Researcher: The target is an endonuclease from Sulfuricurvum: MKSSEKAYTLYILKCSDDTYYTGIAVDIEKRLNEHNTSEKGAKYTRSRRPVILMYSETCTDKSTALKRELAIKRMKRAQKEALWTCG

The starting antibody Fv is: VH: QVQLQQSGPRLVRPSQTLSLTCAISGDSINKPNYAWSWIRQSPSRGLEWLGRTYYYKKWENDYAVSVKSRITVNPDTSRNQFTLQLNSVTPEDTALYYCARGLIVPGRPLVLGLKYWGQGTLVTVSS VL: QSALTQPASVSGSPGQSITISCTGTSSDGVNINGVNWYQQHPDKAPKVLLYEVLKRASGVSSRFSGSKSGNTASLTISGLQAEDQADYHCSSDTSSGSIVFGGGTKLTVL

A model of the two together, with the target as the first chain:
């Protein structure tokens, strides 16, 4: 593991219209607050507040996080939901 | 800045109920994705999580098996605080009690670190 | 006994690196990917250092790093300093929705 590189969090939000949003961030708490309260949030989530964090996964670097983000965006809804429903 | 301020009696007699309050400033208890926990610390058991409350569609509670029959954690949204009630205490409940807040993922109940802690309240249970 | 096992104590000299282990078992339902680390100085509340094994909390020095292998998470402190002398706790969630803490590790800086 390269401890000197910034770790990224891959996350999935559930929006108020019951759709999902996938993203990556260095500081998930700050990013979640931006999605819910600030114009720095994504355009998609600003119109669908409040959003709720449903899934979090730490990636060791940005490249790994971007690959994981792409993989999750290709998932069908049920596959995404399996990430947090399989206890 | 988020701060947690604890209050409550520091001496409780055996068989009585231990009650503590954690007042929140700098943020709202109603904010989604946060869990509000009580933790205690003693020389014999170290840090011991007791329970939490959080809001996901409704207020939910999770309690440690060791205290589940005696504990209640309640939000008080109008006063922006949450409380611990631990019934039927014995001297084994003597400990330093903390409240804490952490980010929670409710579908897969995972706390991403307890970032904010109260100052601690040493509660002695004795006659 | 805790579902997370830590050594009772570790020691090191200034400038050295030390590692503290935190071992769980899958039979207890401990989520090793969700391990958090806390530093606690005497008479103070715990302070989160790392979460999700390797993610540093805001303001935490890069001298603190985390890793995992199998059912063991590890906290490594490099460039050991006198102020690192403290108790260190690991914790995680269980499959039943509880939080568990390890027994704690006293770090002595010689």
């Amino acid at each position: 593991m390269k401890s000197s590189e910034k770790a990224y969090t891959l996350y999935i939000l559930k929006c108020s219209d019951d759709t999902y949003y996938t993203g990556i961030a260095v500081d998930i708490e700050k990013r979640l607050n931006e999605h819910n309260t600030s114009e720095k949030g994504a355009k998609y989530t600003r119109s669908r507040r409040p959003v709720i964090l449903m899934y979090s996964e730490t990636c060791t670097d940005k490249s790994t996080a971007l690959k994981r983000e792409l993989a999750i965006k290709r998932m069908k809804r049920a596959q995404k939901e399996a990430l947090w429903t399989c206890g | 800045q988020v701060q947690l301020q604890q209050s409550g009696p520091r001496l409780v007699r055996p068989s009585q109920t231990l009650s503590l309050t954690c007042a929140i400033s700098g943020d709202s208890i109603n904010k989604p994705n946060y869990a509000w926990s009580w933790i205690r610390q003693s020389p014999s058991r170290g840090l011991e999580w007791l329970g939490r409350t959080y809001y996901y569609k409704k207020w939910e509670n999770d309690y440690a098996v060791s205290v589940k029959s005696r504990i209640t954690v309640n939000p008080d949204t109008s006063r922006n605080q949450f409380t611990l009630q631990l019934n039927s205490v014995t001297p084994e409940d003597t400990a330093l009690y903390y409240c804490a807040r952490g980010l929670i993922v409710p579908g897969r109940p995972l706390v991403l670190g307890l970032k904010y802690w109260g100052q601690g309240t040493l509660v002695t249970v004795s006659s | 006994q805790s579902a997370l096992t830590q050594p009772a104590s570790v020691s090191g000299s200034p400038g050295q690196s030390i590692t503290i282990s935190c071992t769980g078992t899958s039979s207890d339902g401990v989520n090793i990917n969700g391990v958090n680390w806390y530093q606690q100085h005497p008479d103070k509340a715990p302070k989160v250092l790392l979460y999700e094994v390797l993610k540093r909390a805001s303001g935490v020095s890069s001298r603190f790093s985390g890793s995992k292998s199998g059912n063991t998470a590890s906290l490594t402190i490099s460039g050991l300093q006198a102020e690192d002398q403290a108790d260190y706790h690991c914790s995680s969630d269980t499959s039943s929705g509880s939080i568990v803490f390890g027994g704690g590790t006293k770090l002595t800086v010689l």

Modeller: Every structure and binding effect here is computed, not measured.

Researcher: The first trial makes H:P32E and H:Y34V in CDR-H1, with each chain numbered sequentially, H: and L: marking the heavy and light chains, and target residues unprefixed. The proline rests on I52, and the tyrosine packs against and hydrogen-bonds to E29. True or false: these edits weaken binding.

Modeller: True, predicted binding is far weaker, so the starting design stays as the baseline. The variant has no reliable placement on the target, so its contacts cannot show which edit is responsible.

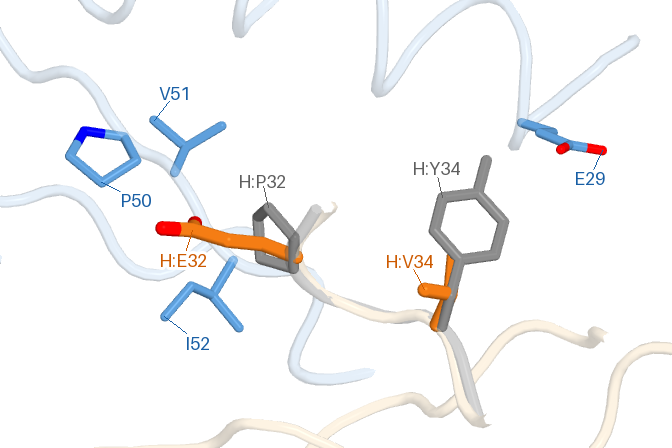
H:P32E and H:Y34V overlaid on the earlier pose near E29 and I52, with old side chains gray, new ones orange and target residues blue. Only one of the repeated predictions is pictured each time, with dashes for its possible hydrogen bonds; the discussion ignores those that don't recur across predictions.

Researcher: H:Y34L replaces that same E29 partner, and L:E52L replaces a CDR-L2 glutamate that hydrogen-bonds to S56 and T58. Would this variant outcompete the baseline?

Modeller: No, it is predicted to lose heavily. H:L34 has no stable contact, L:L52 only grazes S56 and T58, and H:K115 loses its salt bridge to E29. Leucine side chains cannot hydrogen-bond, so the combined polar losses may be the cause.

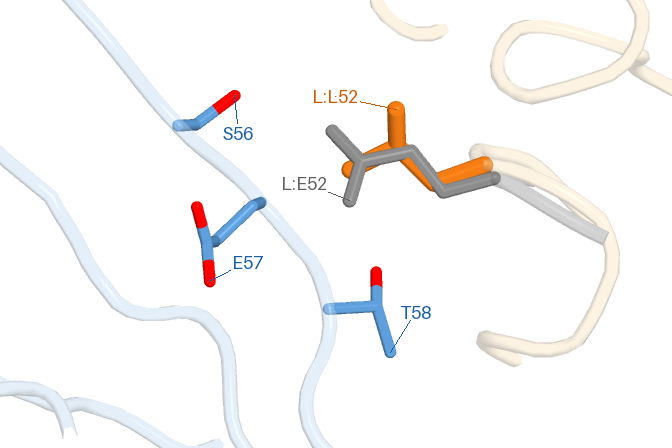
L:E52L beside target S56, E57 and T58.

Researcher: L:Y51L changes a framework residue that brushes V26 and I28, and L:L54I changes a CDR-L2 residue lying against T58. Is this version a better binder?

Modeller: Yes, it is predicted to be better and becomes the baseline. L:L51 makes no lasting contact, while L:I54 touches M1, A7, T58 and T60. H:P106 gains packing with M54, though L:E52 loses its S56 bond. Isoleucine, branched nearer the backbone, may fit this patch better, but neither edit is tested alone.

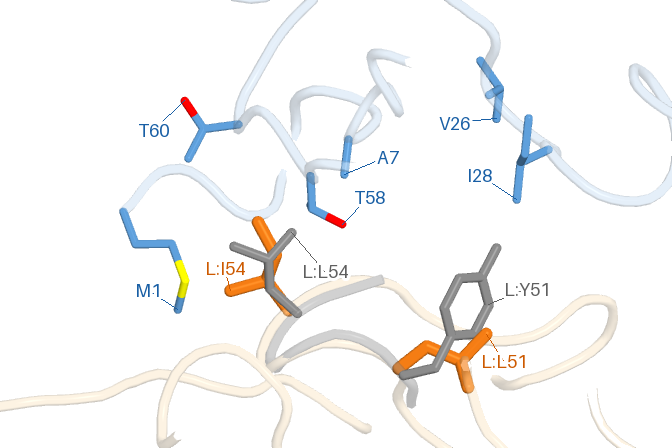
L:L54I and L:Y51L with target M1, A7, V26, I28, T58 and T60.

Researcher: H:R108Y replaces a CDR-H3 arginine skimming W84, C86 and G87. L:K55I replaces a CDR-L2 lysine that hydrogen-bonds to the backbone of A7 and V26. True or false: the pair weakens binding.

Modeller: True, modelled binding is much weaker. H:Y108 only grazes W84, and L:I55 trades the backbone bonds for packing against T58. H:P32 also loses its packing with I52, and L:E52 with T58. These losses may add up, and either edit could be responsible.

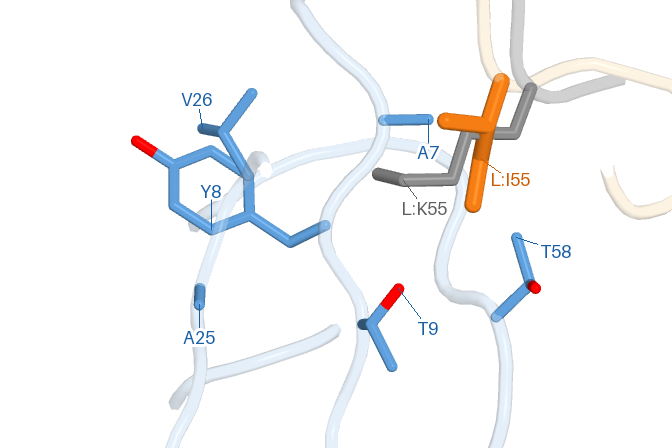
L:K55I near target A7, V26 and T58.

Researcher: H:L110R changes a CDR-H3 leucine with no consistent target contact. Would it outcompete the baseline?

Modeller: Yes, it is expected to, and it is carried forward. The arginine hydrogen-bonds to S56, including its backbone, although H:L103 loses its packing with E29. A long hydrogen-bond donor apparently reaches a strand that leucine cannot engage.

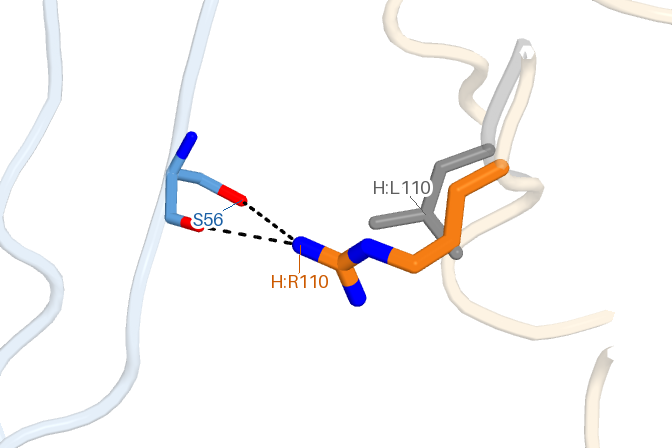
H:L110R beside target S56.

Researcher: Also in CDR-H3, H:I104L and H:L112F replace residues that lightly touch L53 and S56, respectively. Is this version a better binder?

Modeller: No, it is predicted to be poorer. Both contacts stay marginal. H:K31 gains a bond to N33, but H:V105 leaves Y55 and H:R110 loses its bond to the S56 backbone. The altered shapes may shift the loop along the strand.

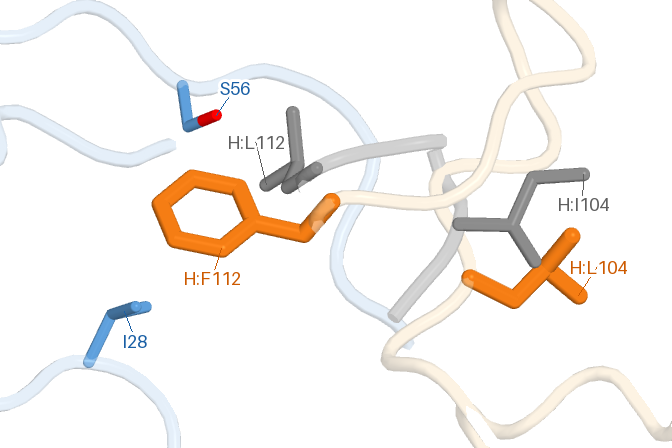
H:L112F and H:I104L with target I28 and S56.

Researcher: H:P106Q replaces the CDR-H3 proline resting on M54, and L:K55M replaces the lysine bonded to A7 and V26. True or false: binding weakens.

Modeller: False, predicted binding strengthens, and both edits join the baseline. H:Q106 lies against I52 and forms a backbone-to-backbone hydrogen bond with L53, while L:M55 packs against A7, Y8 and T58. H:N33 gains a bond to the V51 backbone and H:L103 meets E29 and L32, though some contacts go, including the L:E52 bond to T58. Proline lacks a backbone NH, so replacing it plausibly helps the loop pair with the target strand, but the edits share the credit.

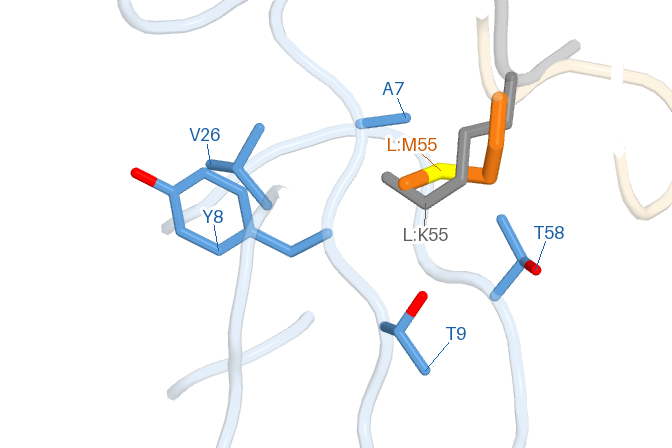
L:K55M among target A7, Y8, V26 and T58.

Researcher: Now H:I104L comes alone, at the position grazing L53. Would it outcompete the baseline?

Modeller: Plausibly not; they are evenly matched in the prediction, so the baseline stays. Leucine grazes L53 too. This points toward H:L112F as the trouble in the earlier pair, although the background has since changed.

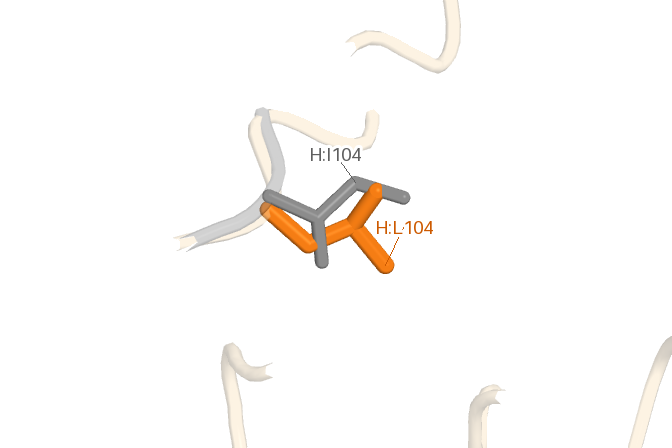
H:I104L, with no target residue near enough to draw.

Researcher: H:Q106I replaces the glutamine at I52 and L53, and L:M55K restores lysine where methionine touches A7, Y8 and T58. Is this a better binder?

Modeller: No, the two are predicted to be on par. H:I106 keeps the L53 backbone bond and packs against I52 and M54, while the lysine regains its bonds to A7 and V26. The strand pairing evidently does not need glutamine's side chain.

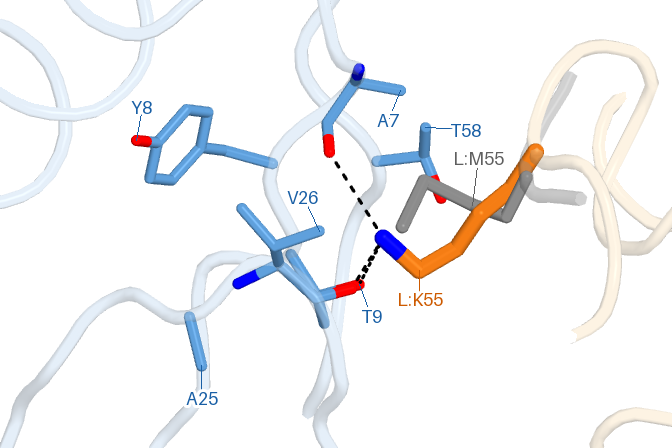
L:M55K near target A7, Y8, V26 and T58.

Researcher: L:I54M changes the residue against A7, T58 and T60, and L:M55N changes its neighbour against A7, Y8 and T58. True or false: these weaken binding.

Modeller: False; computed binding barely shifts. L:M54 keeps the same partners and L:N55 hydrogen-bonds to T9 and T58, while H:L103 loses L32 and L53. Threonine offers both a methyl and a hydroxyl, which may let this patch accept either packing or polar contacts.

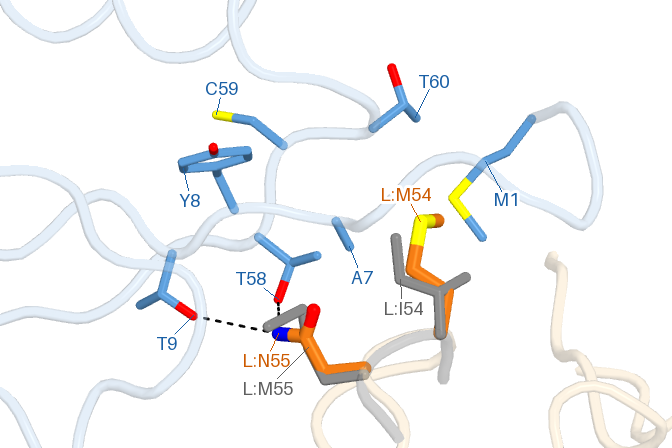
L:I54M and L:M55N with target A7, Y8, T9, T58 and T60.

Researcher: H:Q106G removes the side chain lying on I52, and H:R110I replaces the arginine bonded to the S56 backbone. Would this variant outcompete the baseline?

Modeller: No, it is predicted to lose. Glycine keeps the L53 backbone bond but gives up I52, and H:I110 finds no stable partner. Losing both side-chain contacts while adding glycine's flexibility may leave the loop poorly anchored.

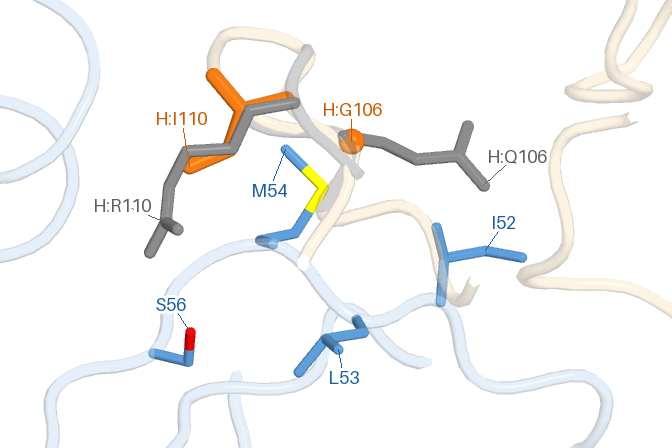
H:Q106G and H:R110I along target I52, L53, M54 and S56.

Researcher: H:L103K replaces a CDR-H3 leucine nestled among I28, E29, L32 and L53, and H:I104W enlarges its neighbour, which brushes L53. Is this version a better binder?

Modeller: No, it is predicted to be far poorer, and its position on the target is uncertain. Burying a charge in a largely hydrophobic patch is probably costly, even near E29, and tryptophan may crowd the loop. There are no dependable contacts to confirm either idea.

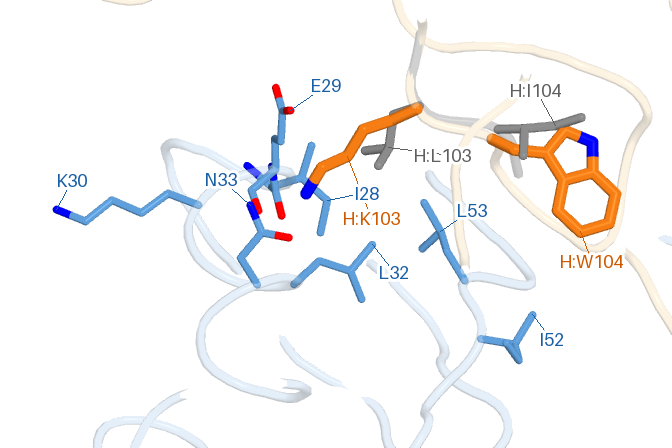
H:L103K and H:I104W overlaid on the earlier pose near target I28, E29, L32 and L53.

Researcher: H:R110I again replaces the S56 partner, now with L:M55G removing the side chain on A7, Y8 and T58. True or false: binding weakens.

Modeller: False; predicted binding hardly moves. H:I110 has no lasting contact and L:G55 only skims A7 and T58. However, H:Q106 gains M54, H:R108 settles against W84, and L:E52 bonds to T58 again, which may compensate. The arginine thus looks dispensable here, suggesting that H:Q106G contributes to the earlier loss.

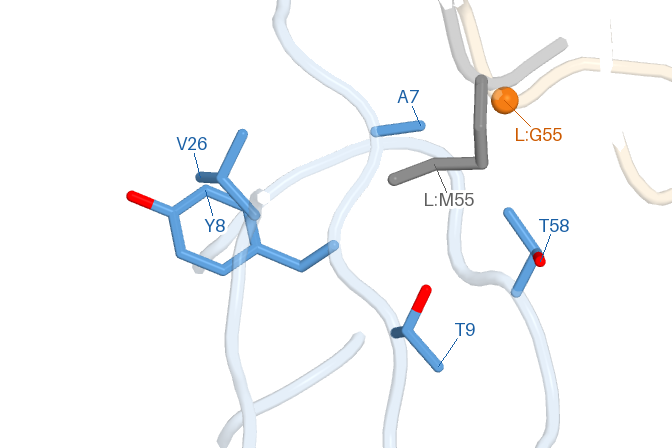
L:M55G near target A7, Y8 and T58.

Researcher: H:N33L replaces a CDR-H1 asparagine that touches L32 and hydrogen-bonds to the backbone of V51 and L53. H:R108Y replaces the arginine grazing M54 and W84. Would this variant outcompete the baseline?

Modeller: No, it is expected to lose. H:L33 keeps L32 but forfeits the bonds. H:Y108 packs against Y55 and W84, and H:P32 and H:Q106 gain packing too. That may not repay leaving backbone groups unpaired, though H:R108Y, present in another losing pair, is also suspect.

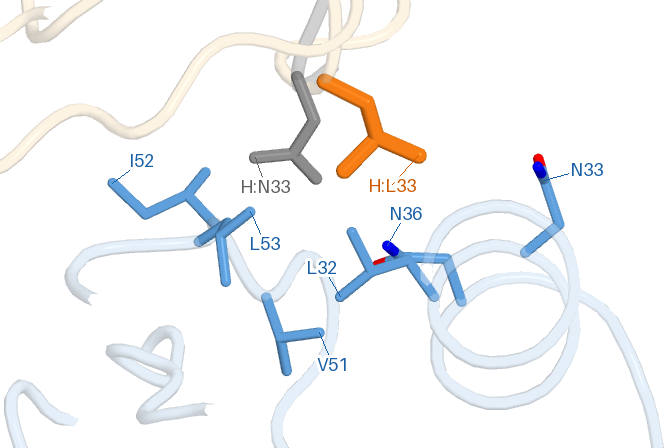
H:N33L with target L32, V51 and L53.

Researcher: L:I54L and L:M55I change the pair covering A7, Y8, T58 and T60. Is this a better binder?

Modeller: No, they are modelled as about equal. Both positions keep their partners, as similar hydrophobic side chains might, though H:L103 loses some packing. Isoleucine is tolerated at L:55 here, which adds to the suspicion of H:R108Y.

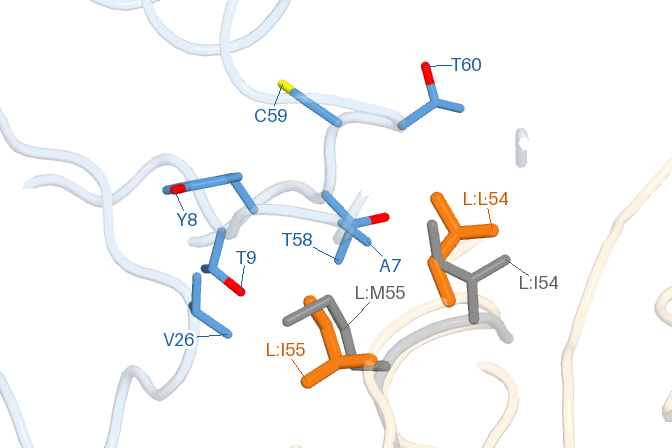
L:M55I and L:I54L against target A7, Y8, T58 and T60.

Researcher: H:Y34V removes the tyrosine bonded to E29, and H:Q106I replaces the glutamine at I52 and L53. True or false: the pair weakens binding.

Modeller: False; predicted binding is about the same. H:V34 makes no stable contact, while H:I106 keeps the L53 backbone bond and touches I52 and M54. The tyrosine seems unnecessary in this background, so the early losses may reflect H:P32E and L:E52L, or a less forgiving starting interface.

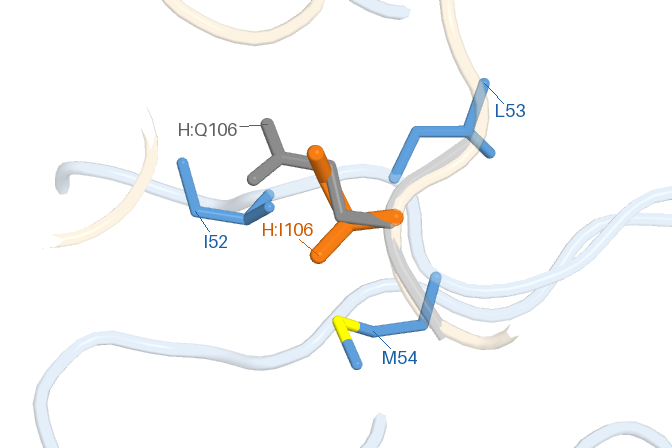
H:Q106I beside target I52, L53 and M54.

Researcher: H:R110K swaps the arginine bonded to the S56 backbone for lysine. Would it outcompete the baseline?

Modeller: Plausibly not; the prediction has them level. Lysine makes the same backbone bond, probably because it too is a long, flexible donor.

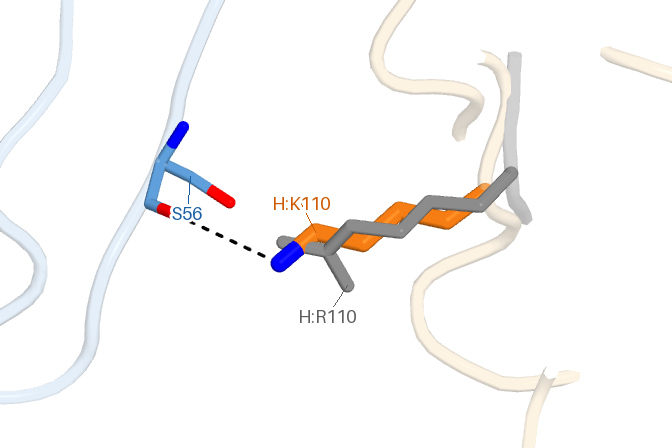
H:R110K beside target S56.

Researcher: Which design comes out best overall?

Modeller: The one carrying H:P106Q, H:L110R, L:Y51L, L:L54I and L:K55M, predicted to bind far better than the start: VH: QVQLQQSGPRLVRPSQTLSLTCAISGDSINKPNYAWSWIRQSPSRGLEWLGRTYYYKKWENDYAVSVKSRITVNPDTSRNQFTLQLNSVTPEDTALYYCARGLIVQGRPRVLGLKYWGQGTLVTVSS VL: QSALTQPASVSGSPGQSITISCTGTSSDGVNINGVNWYQQHPDKAPKVLLLEVIMRASGVSSRFSGSKSGNTASLTISGLQAEDQADYHCSSDTSSGSIVFGGGTKLTVL

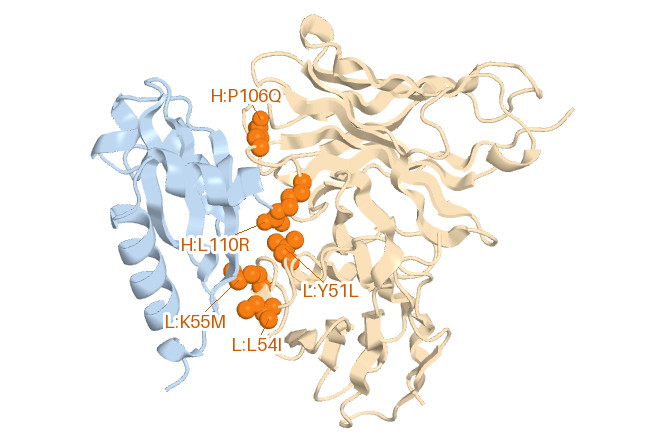
The final complex, with the target pale blue, the binder pale orange and side chains that differ from the start as orange spheres.

Researcher: What does this target want from a binder?

Modeller: The predictions favor a CDR-H3 that pairs with the strand from I52 to S56. The backbones of H:106 and H:G107 bond to L53 and M54, with glutamine or isoleucine at H:106 covering I52. Arginine or lysine at H:110 reaches S56, a helpful but not essential contact. Hydrophobic H:L103 sits between helix and strand, and H:V105 covers L53 to Y55.

Around that core, H:N33 bonds to the target backbone, H:R101 and H:K115 form salt bridges with E29, and L:E52 bonds to S56. Medium-sized hydrophobic residues suit L:54, while L:55 accepts many kinds.

The warnings come from paired edits and are less certain. The predictions favor avoiding charge at H:32 and H:103, aromatic bulk at H:104, H:108 and H:112, proline or glycine at H:106, and leucine in place of the polar H:N33 or L:E52.